Interviewer: The target is urease subunit gamma from Yersinia frederiksenii: MQLTPREVEKLMIYTLSDVAFKRKARGLKLNYPEAVSIITVTAMEGARDGKSVEDVMKEASKVLTKDDVMDGVADLIPNVQVEAIFTDGSRLVTVHDPIK

The starting antibody Fv is: VH: QVQLVESGGGVVRPGRSLRLSCAASGFTVSSYLMNWVRQAPGKGLEWVAYIASNGDNKYYRDSVKGRFTISRDDSKNTLYLQMNSLRTEDTAVYYCAREGGDPDSELSPPRGMDVWGLGTTVTVSS VL: DIVMTQSPLSLSVTPGEPASISCRSSQSLLTFFGDMFLDWYLQKPGHSPQLLIYLGSNRASGVPDRFSGSGSGTEYTLKISRVEAEDVGVYYCMQILFKPPTFGQGTKLEIK

Co-folded model of the target and the binder:
Amino acid sequence: MQLTPREVEKLMIYTLSDVAFKRKARGLKLNYPEAVSIITVTAMEGARDGKSVEDVMKEASKVLTKDDVMDGVADLIPNVQVEAIFTDGSRLVTVHDPIK
Amino acid sequence: QVQLVESGGGVVRPGRSLRLSCAASGFTVSSYLMNWVRQAPGKGLEWVAYIASNGDNKYYRDSVKGRFTISRDDSKNTLYLQMNSLRTEDTAVYYCAREGGDPDSELSPPRGMDVWGLGTTVTVSS
Amino acid sequence: DIVMTQSPLSLSVTPGEPASISCRSSQSLLTFFGDMFLDWYLQKPGHSPQLLIYLGSNRASGVPDRFSGSGSGTEYTLKISRVEAEDVGVYYCMQILFKPPTFGQGTKLEIK
């Protein structure tokens, strides 16, 4: 089985987000890569579900709050840029200030 | 043989304090996320607070934040709820409950509150 | 806070008949891996609550297979295929994805 480097990166992001959602539900605070993975996957899956760019950005900015992440993590993430596949093609989505 | 037993409830006037205890047996409290859940007379269940297994991550419902403190004593295998500045709306049966899961696996999903105590009654009236 | 709305608030069921209780959340509790961050509890009269279903569809240990959970997005259902007298009590859904965790208002099940 051969996977491109981008396919490997997507599998790692999806796998990390699955672990991160479970840690979040267990009341544990998320580190930087865990937080980014949840935001990224929320945006990517919203686009694949047929949501608009505006709805994807809104939902991805609501999935985490500062109570979900370790101290300082929110400040390390002023935005998250995601290549997401919409019904009319791929777009680069920027989620601004995603952890409030 | 897994068991939780609450104590420390009573009748107090508004503005007073109470400390609830929840003694655990058959498992180690520090391995699990632990909750306090309350139920006012004739009403539904209301989540109050949790302490995560690491002992540092605590979260409270807004109506008790700043007045209630969740803590645990690992040497006594006991969970606590310190309730200060009590109000009449705090009147309820208070349950402690363990969030289930495999404590030996960092990948274990949360499995719901699988162990509950019998409850201890707190009445706040003037 | 995420609002959990149960319906019906009360139902009476003839023994042996099915029952269905629904729970609607103000935001989706479903993640892309299909995890539903919603639990179901039963509180029998005079008892502490007990876990029935966790993560939307998983039966807790010792729970009979006549209980099943399902759902998607903002809509979740607990089904009892054949109601028995021991099933009497108040059923609560609870979301655990967003802080604070929140319960539904409860559904009382009675036997006719």
């Amino acid at each position: 089985m051969q996977l491109t480097p981008r396919e490997v990166e997507k599998l790692m992001i999806y796998t990390l987000s699955d672990v991160a959602f479970k840690r979040k539900a267990r009341g544990l605070k998320l580190n930087y890569p865990e937080a980014v993975s949840i935001i990224t996957v929320t945006a990517m899956e919203g686009a694949r579900d047929g949501k608009s760019v505006e709805d994807v950005m809104k939902e991805a900015s609501k999935v985490l709050t500062k109570d979900d992440v370790m101290d300082g993590v929110a400040d390390l993430i002023p935005n998250v840029q995601v290549e997401a596949i919409f019904t009319d093609g791929s777009r680069l989505v920027t989620v601004h200030d995603p952890i409030k | 043989q897994v068991q939780l037993v609450e104590s420390g409830g009573g009748v107090v006037r508004p503005g007073r304090s109470l400390r609830l205890s929840c003694a655990a047996s058959g498992f180690t409290v520090s391995s699990y996320l632990m909750n306090w859940v309350r139920q006012a007379p004739g009403k539904g269940l209301e989540w109050v607070a949790y302490i995560a297994s690491n002992g540092d991550n605590k979260y409270y419902r807004d109506s008790v934040k700043g007045r209630f403190t969740i803590s645990r004593d690992d040497s006594k295998n006991t969970l606590y709820l310190q309730m200060n500045s009590l109000r009449t709306e705090d009147t309820a049966v208070y349950y402690c409950a363990r969030e289930g899961g495999d404590p030996d696996s960092e990948l274990s999903p949360p499995r719901g509150m699988d162990v509950w105590g019998l409850g201890t009654t707190v009445t706040v009236s003037s | 806070d995420i609002v959990m709305t149960q319906s019906p608030l009360s139902l009476s069921v003839t023994p042996g008949e099915p029952a269905s209780i629904s729970c609607r959340s103000s935001q989706s509790l479903l993640t892309f891996f299909g995890d539903m961050f919603l639990d179901w509890y039963l509180q029998k009269p005079g008892h502490s609550p007990q876990l029935l279903i966790y993560l939307g569809s998983n039966r807790a240990s010792g729970v009979p297979d006549r209980f099943s959970g399902s759902g998607s997005g903002t809509e979740y259902t607990l089904k009892i295929s054949r109601v028995e007298a021991e099933d009497v009590g108040v059923y609560y859904c609870m979301q655990i994805l967003f802080k604070p965790p929140t319960f539904g208002q409860g559904t009382k099940l009675e036997i006719k």

Where do they meet?

Designer: Mainly along the target helix spanning Y14 to R26 and the loop from G27 to K29, with target V41, E45, D67 and D68 also involved. Numbering runs sequentially along each chain. All structures and binding changes here are computational predictions, not measurements.

Interviewer: What happens in the first step, VL F33L?

Designer: Predicted binding is about the same, so the start remains the running best. In CDR-L1, the phenylalanine lies against target Y14 and D18, while leucine reaches only D18. The ring's contact with Y14 seems dispensable.

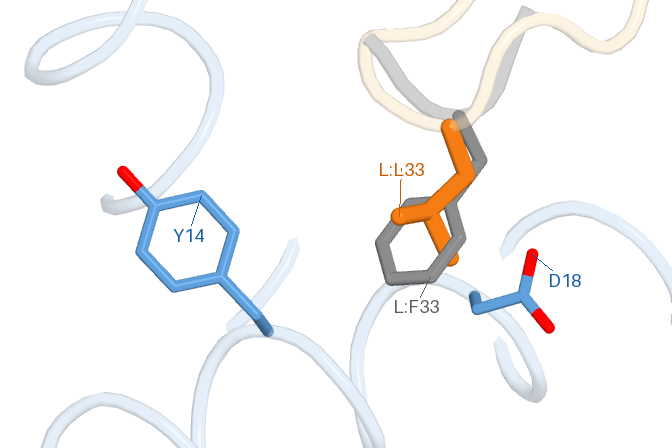
VL F33L, with the old side chain gray, the new one orange, and target Y14 and D18 blue. Here and below, any dashes link polar atoms that lie close in one sampled model; the description keeps to bonds found in a majority of the models.

Interviewer: And VL T31G/F32L, in the same loop?

Designer: Predicted binding is far weaker, and the pair is dropped. Originally, VL T31 touches target F21, and VL F32 rests on target Y14, V41 and E45. The variant cannot be placed reliably on the target. Lost packing or a looser loop could be responsible, but the two replacements cannot be separated here.

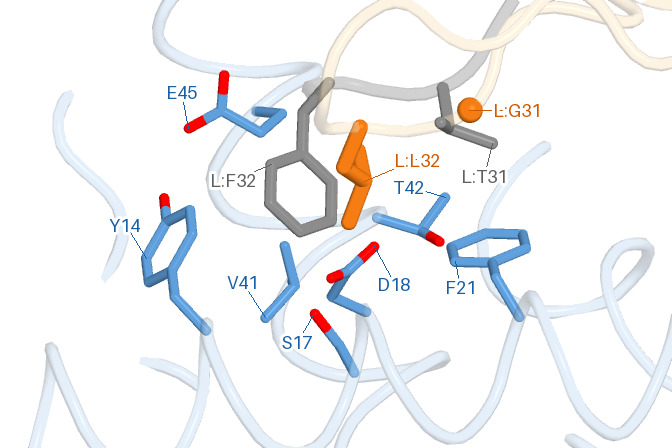
VL T31G/F32L near target Y14, F21, V41 and E45.

Interviewer: How does VH N57E with VL T31W fare?

Designer: Predicted affinity is essentially unchanged, so neither stays. VH position 57, in CDR-H2, touches target K29 either way, with no salt bridge appearing. The tryptophan extends beyond target F21 to S17 and V41, but VL F32 loses target Y14 and VL F37 loses F21. Such gains and losses may cancel.

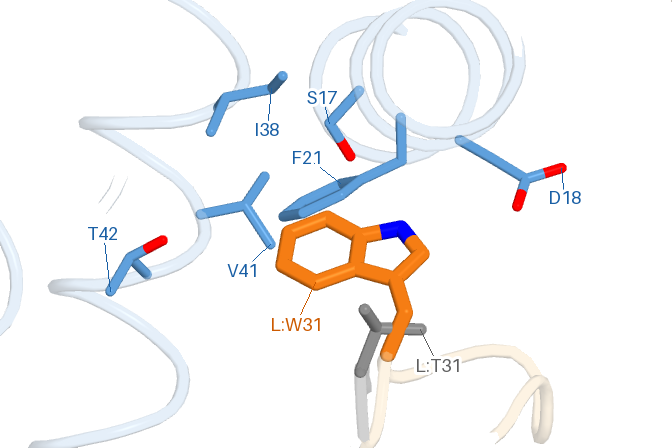
VL T31W with target S17, F21 and V41.

Interviewer: What about VH N57T with VL F33S?

Designer: This variant is predicted to bind better and becomes the running best. The threonine still touches target K29. The serine gives up target Y14 but hydrogen-bonds to D18, and VH S105 gains a backbone hydrogen bond to target R26. A hydroxyl plausibly suits the charged aspartate better than a phenyl ring does, although this step isolates neither replacement.

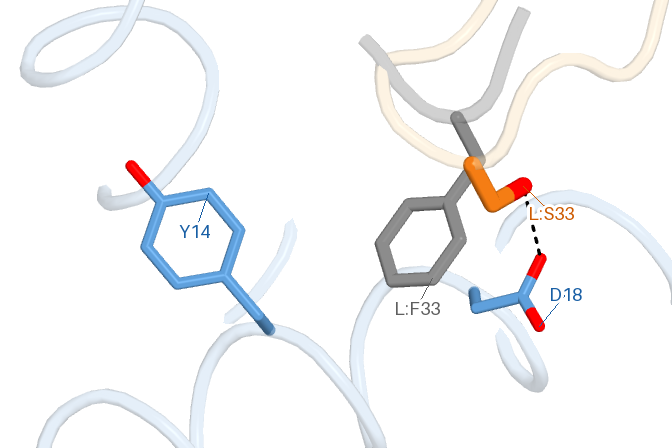
VL F33S beside target Y14 and D18.

Interviewer: From there, what does VL F32Q/F37I do?

Designer: Predicted affinity is lower, so the running best stands. The glutamine hydrogen-bonds to target S17 and touches F21 and V41, but lacks the ring's contacts with Y14 and E45. VL F37 lies against target F21, K22 and A25, whereas isoleucine finds no lasting partner. VH P109 and P110 lose contacts too. The new hydrogen bonds apparently cannot repay the lost packing.

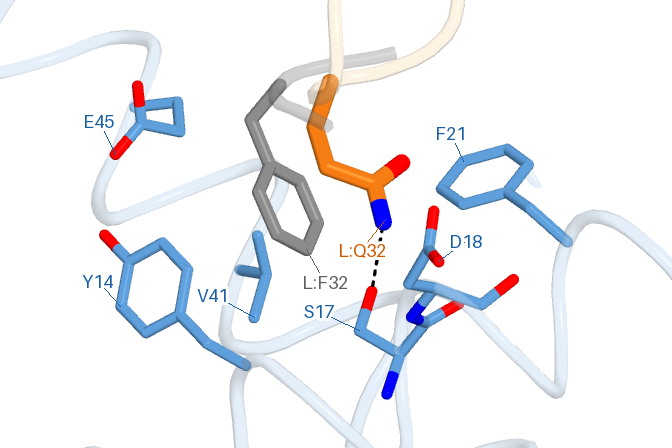
VL F32Q among target Y14, S17, F21, V41 and E45.

Interviewer: And VL F32V alone?

Designer: It is predicted to bind about equally well and is not kept. Valine preserves the contacts with target Y14, V41 and E45, suggesting that this patch accepts a nonpolar side chain without a ring.

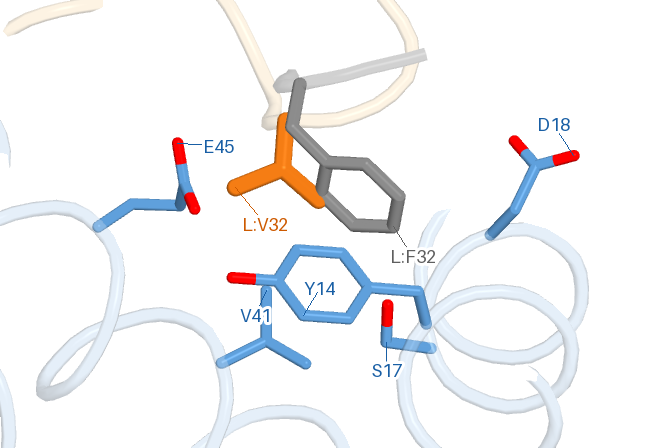
VL F32V with target Y14, V41 and E45.

Interviewer: What comes of VL F37Y?

Designer: Predicted binding is stronger, making this the running best. The contacts do not explain why: of target F21, K22 and A25, the tyrosine retains only A25, and VH P110 loses target R26. The hydroxyl might suit a partly exposed position or help settle CDR-L1, but that is conjecture.

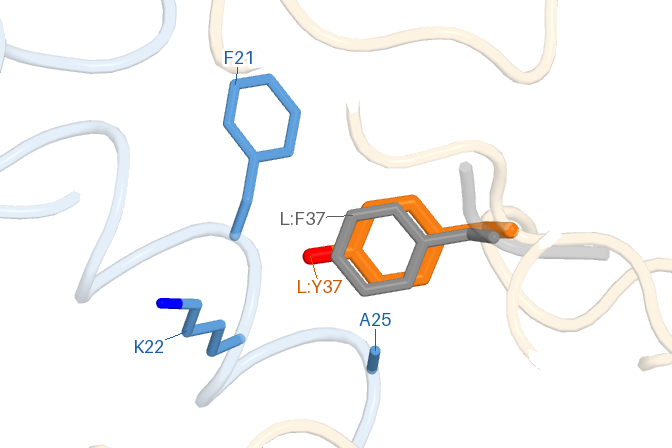
VL F37Y near target F21, K22 and A25.

Interviewer: How about VH T57N/S105T?

Designer: Predicted affinity holds level, so the pair is set aside. The asparagine adds a hydrogen bond to the backbone of target K29. In CDR-H3, the threonine makes a backbone hydrogen bond to target R26, which the serine now only grazes. Nearby VH residues gain contacts with target R23, G27 and L28, so a busier interface need not mean stronger predicted binding.

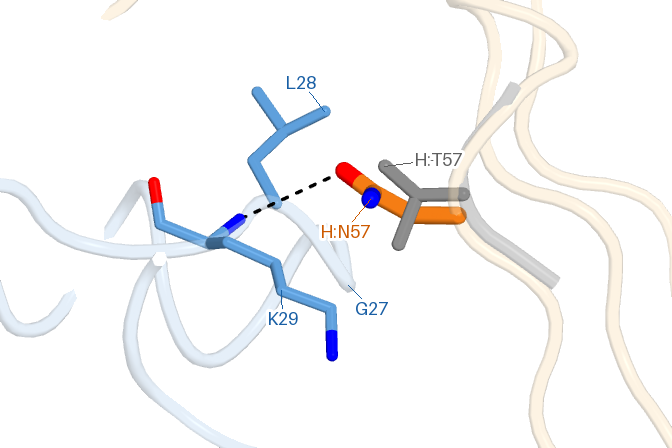
VH T57N beside target G27, L28 and K29.

Interviewer: What is the result of VL S33K/Y37L?

Designer: That is expected to be a much weaker binder and is discarded. It removes the serine that hydrogen-bonds to target D18 and the ring that rests on target A25. Lysine could in principle pair with the aspartate, but no dependable bound arrangement emerges to support that. Either replacement, or both, could be at fault.

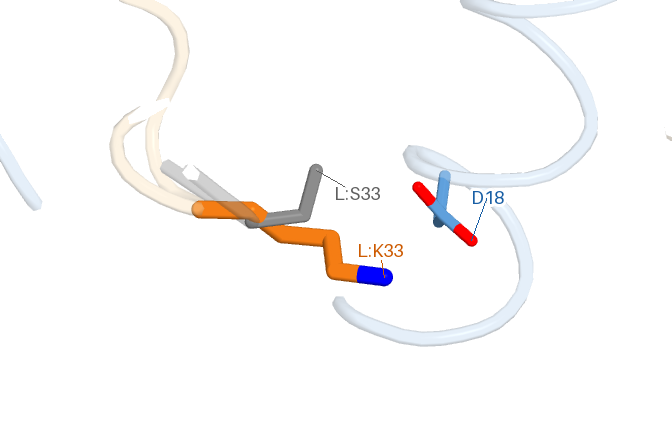
VL S33K with target D18.

Interviewer: And VH N54L with VL F98V?

Designer: Predicted affinity is far lower, and neither is retained. VH position 54 only brushes target L28 before and after. In CDR-L3, the phenylalanine lightly touches target K24, K62 and V63, while valine grazes just K24. Among other shifts, VH Y59 loses its hydrogen bond to target D67, and VL F32 slips from target Y14 toward F21. The direct contacts seem too faint to explain the drop, so one or both original residues may support loop shape.

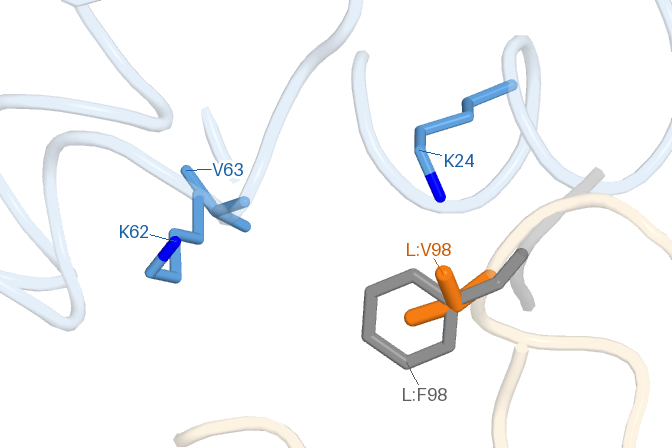
VL F98V near target K24, K62 and V63.

Interviewer: What does VH L107Q do?

Designer: It makes no real difference to predicted binding, so leucine stays. This CDR-H3 position trades packing against target V19 for a backbone hydrogen bond to target K22. The nonpolar contact appears replaceable.

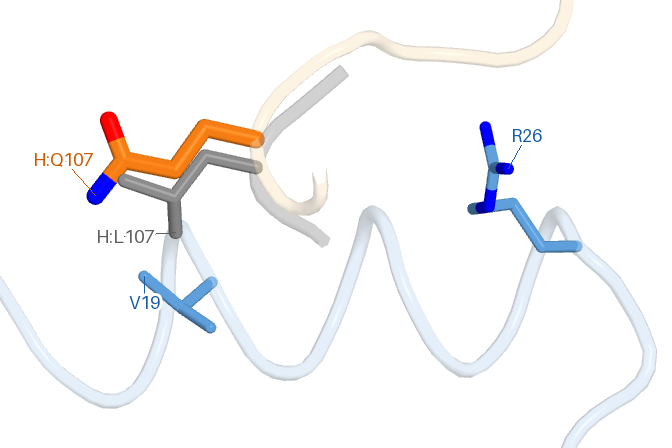
VH L107Q with target V19 and R26.

Interviewer: How does VL T31G/Y37F turn out?

Designer: It is predicted to bind far worse, leaving the running best in place. Glycine loses the threonine's contact with target F21. The phenylalanine regains target F21 and K22, while VL F32 shifts off target Y14 onto F21. Undoing the favorable tyrosine probably accounts for some of the loss. But both variants with VL T31G fare very badly, while the one with tryptophan holds level, suggesting that a side chain there helps keep CDR-L1 seated.

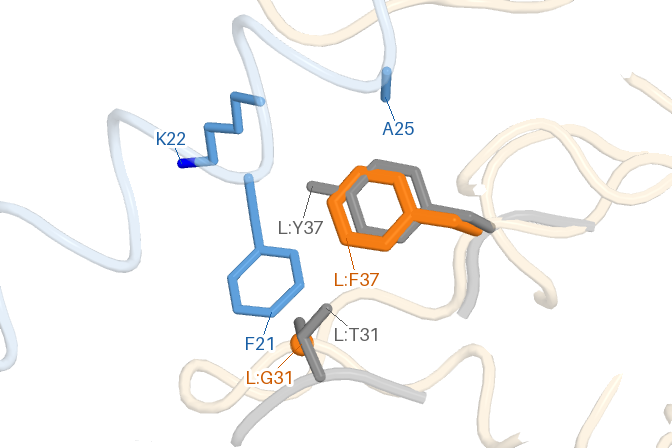
VL T31G/Y37F with target F21, K22 and A25.

Interviewer: What about VH E106L?

Designer: Predicted affinity is much the same, and glutamate stays. Its backbone hydrogen bond to target R26 disappears, and leucine makes no persistent contact. However, VH S108, P109 and P110 all gain interactions with R26, which may compensate, even as VL F32 loses target V41 and E45.

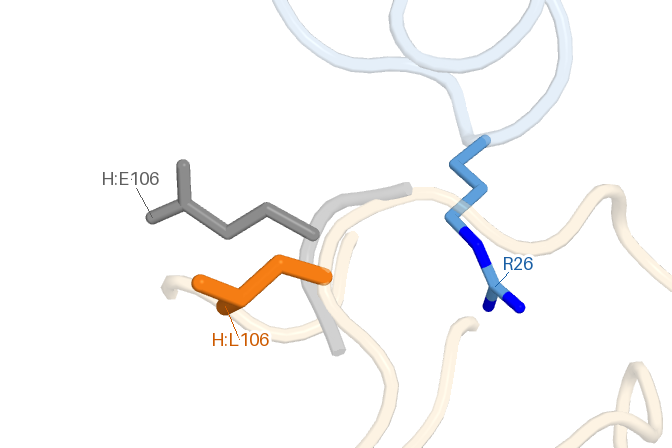
VH E106L beside target R26.

Interviewer: And VH T57N/E99L?

Designer: This is expected to be a stronger binder and becomes the running best. The asparagine again hydrogen-bonds to the backbone of target K29, with VH A52 and N54 meeting target G27 and L28. At the base of CDR-H3, the glutamate has no stable target contact, while leucine just reaches target A25 and R26. VH P110 also regains R26.

Because VH T57N brings the same CDR-H2 contacts without benefit when paired with S105T, VH E99L is the likelier contributor, though it is never seen alone. Removing a charge from a partly buried position may help the loop settle.

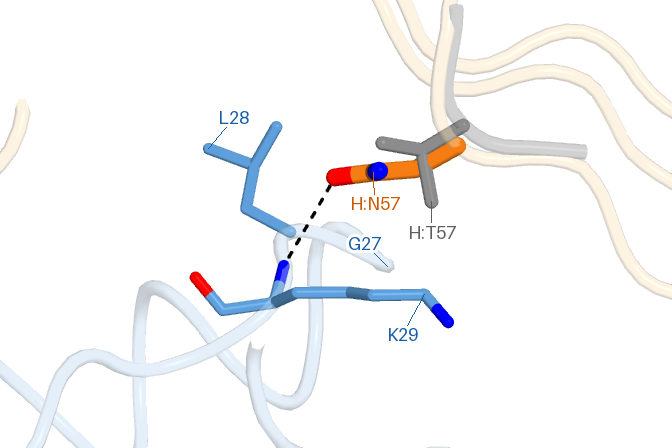
VH T57N alongside target G27, L28 and K29.

Interviewer: Which design ranks highest overall?

Designer: That one, with predicted binding far stronger than the start's. It carries VH E99L and VL F33S/F37Y, with VH position 57 back to asparagine. Its sequence is: VH: QVQLVESGGGVVRPGRSLRLSCAASGFTVSSYLMNWVRQAPGKGLEWVAYIASNGDNKYYRDSVKGRFTISRDDSKNTLYLQMNSLRTEDTAVYYCARLGGDPDSELSPPRGMDVWGLGTTVTVSS VL: DIVMTQSPLSLSVTPGEPASISCRSSQSLLTFSGDMYLDWYLQKPGHSPQLLIYLGSNRASGVPDRFSGSGSGTEYTLKISRVEAEDVGVYYCMQILFKPPTFGQGTKLEIK

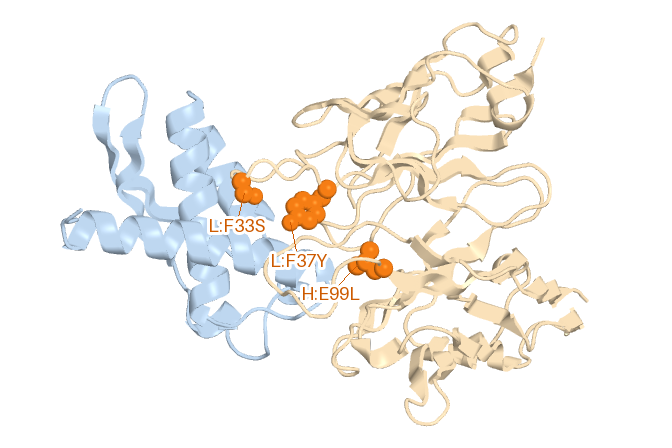
The whole complex, with the target pale blue, the binder pale orange, and the side chains of VH E99L and VL F33S/F37Y as orange spheres.

Interviewer: So what does this target want from a binder?

Designer: In CDR-L1, the predictions favor a side chain at VL 31 against target F21, and a nonpolar one at VL 32, phenylalanine or valine, against target Y14, V41 and E45. They prefer tyrosine to phenylalanine at VL 37, over target A25. A small hydrogen-bond donor at VL 33 facing target D18 and leucine at VH 99 also look favorable, though both rest on paired replacements.

Elsewhere, CDR-H3 holds target K22, A25 and R26 through backbone hydrogen bonds and proline packing, with some latitude at VH 106 and 107. CDR-H2 covers target G27 to K29, VH Y59 hydrogen-bonds to target D67, and VL K99 forms a salt bridge with target D68.

The predictions argue against glycine at VL 31, leucine or isoleucine at VL 37, and VH N54L combined with VL F98V. Each of those warnings comes from paired replacements, so the individual shares remain uncertain.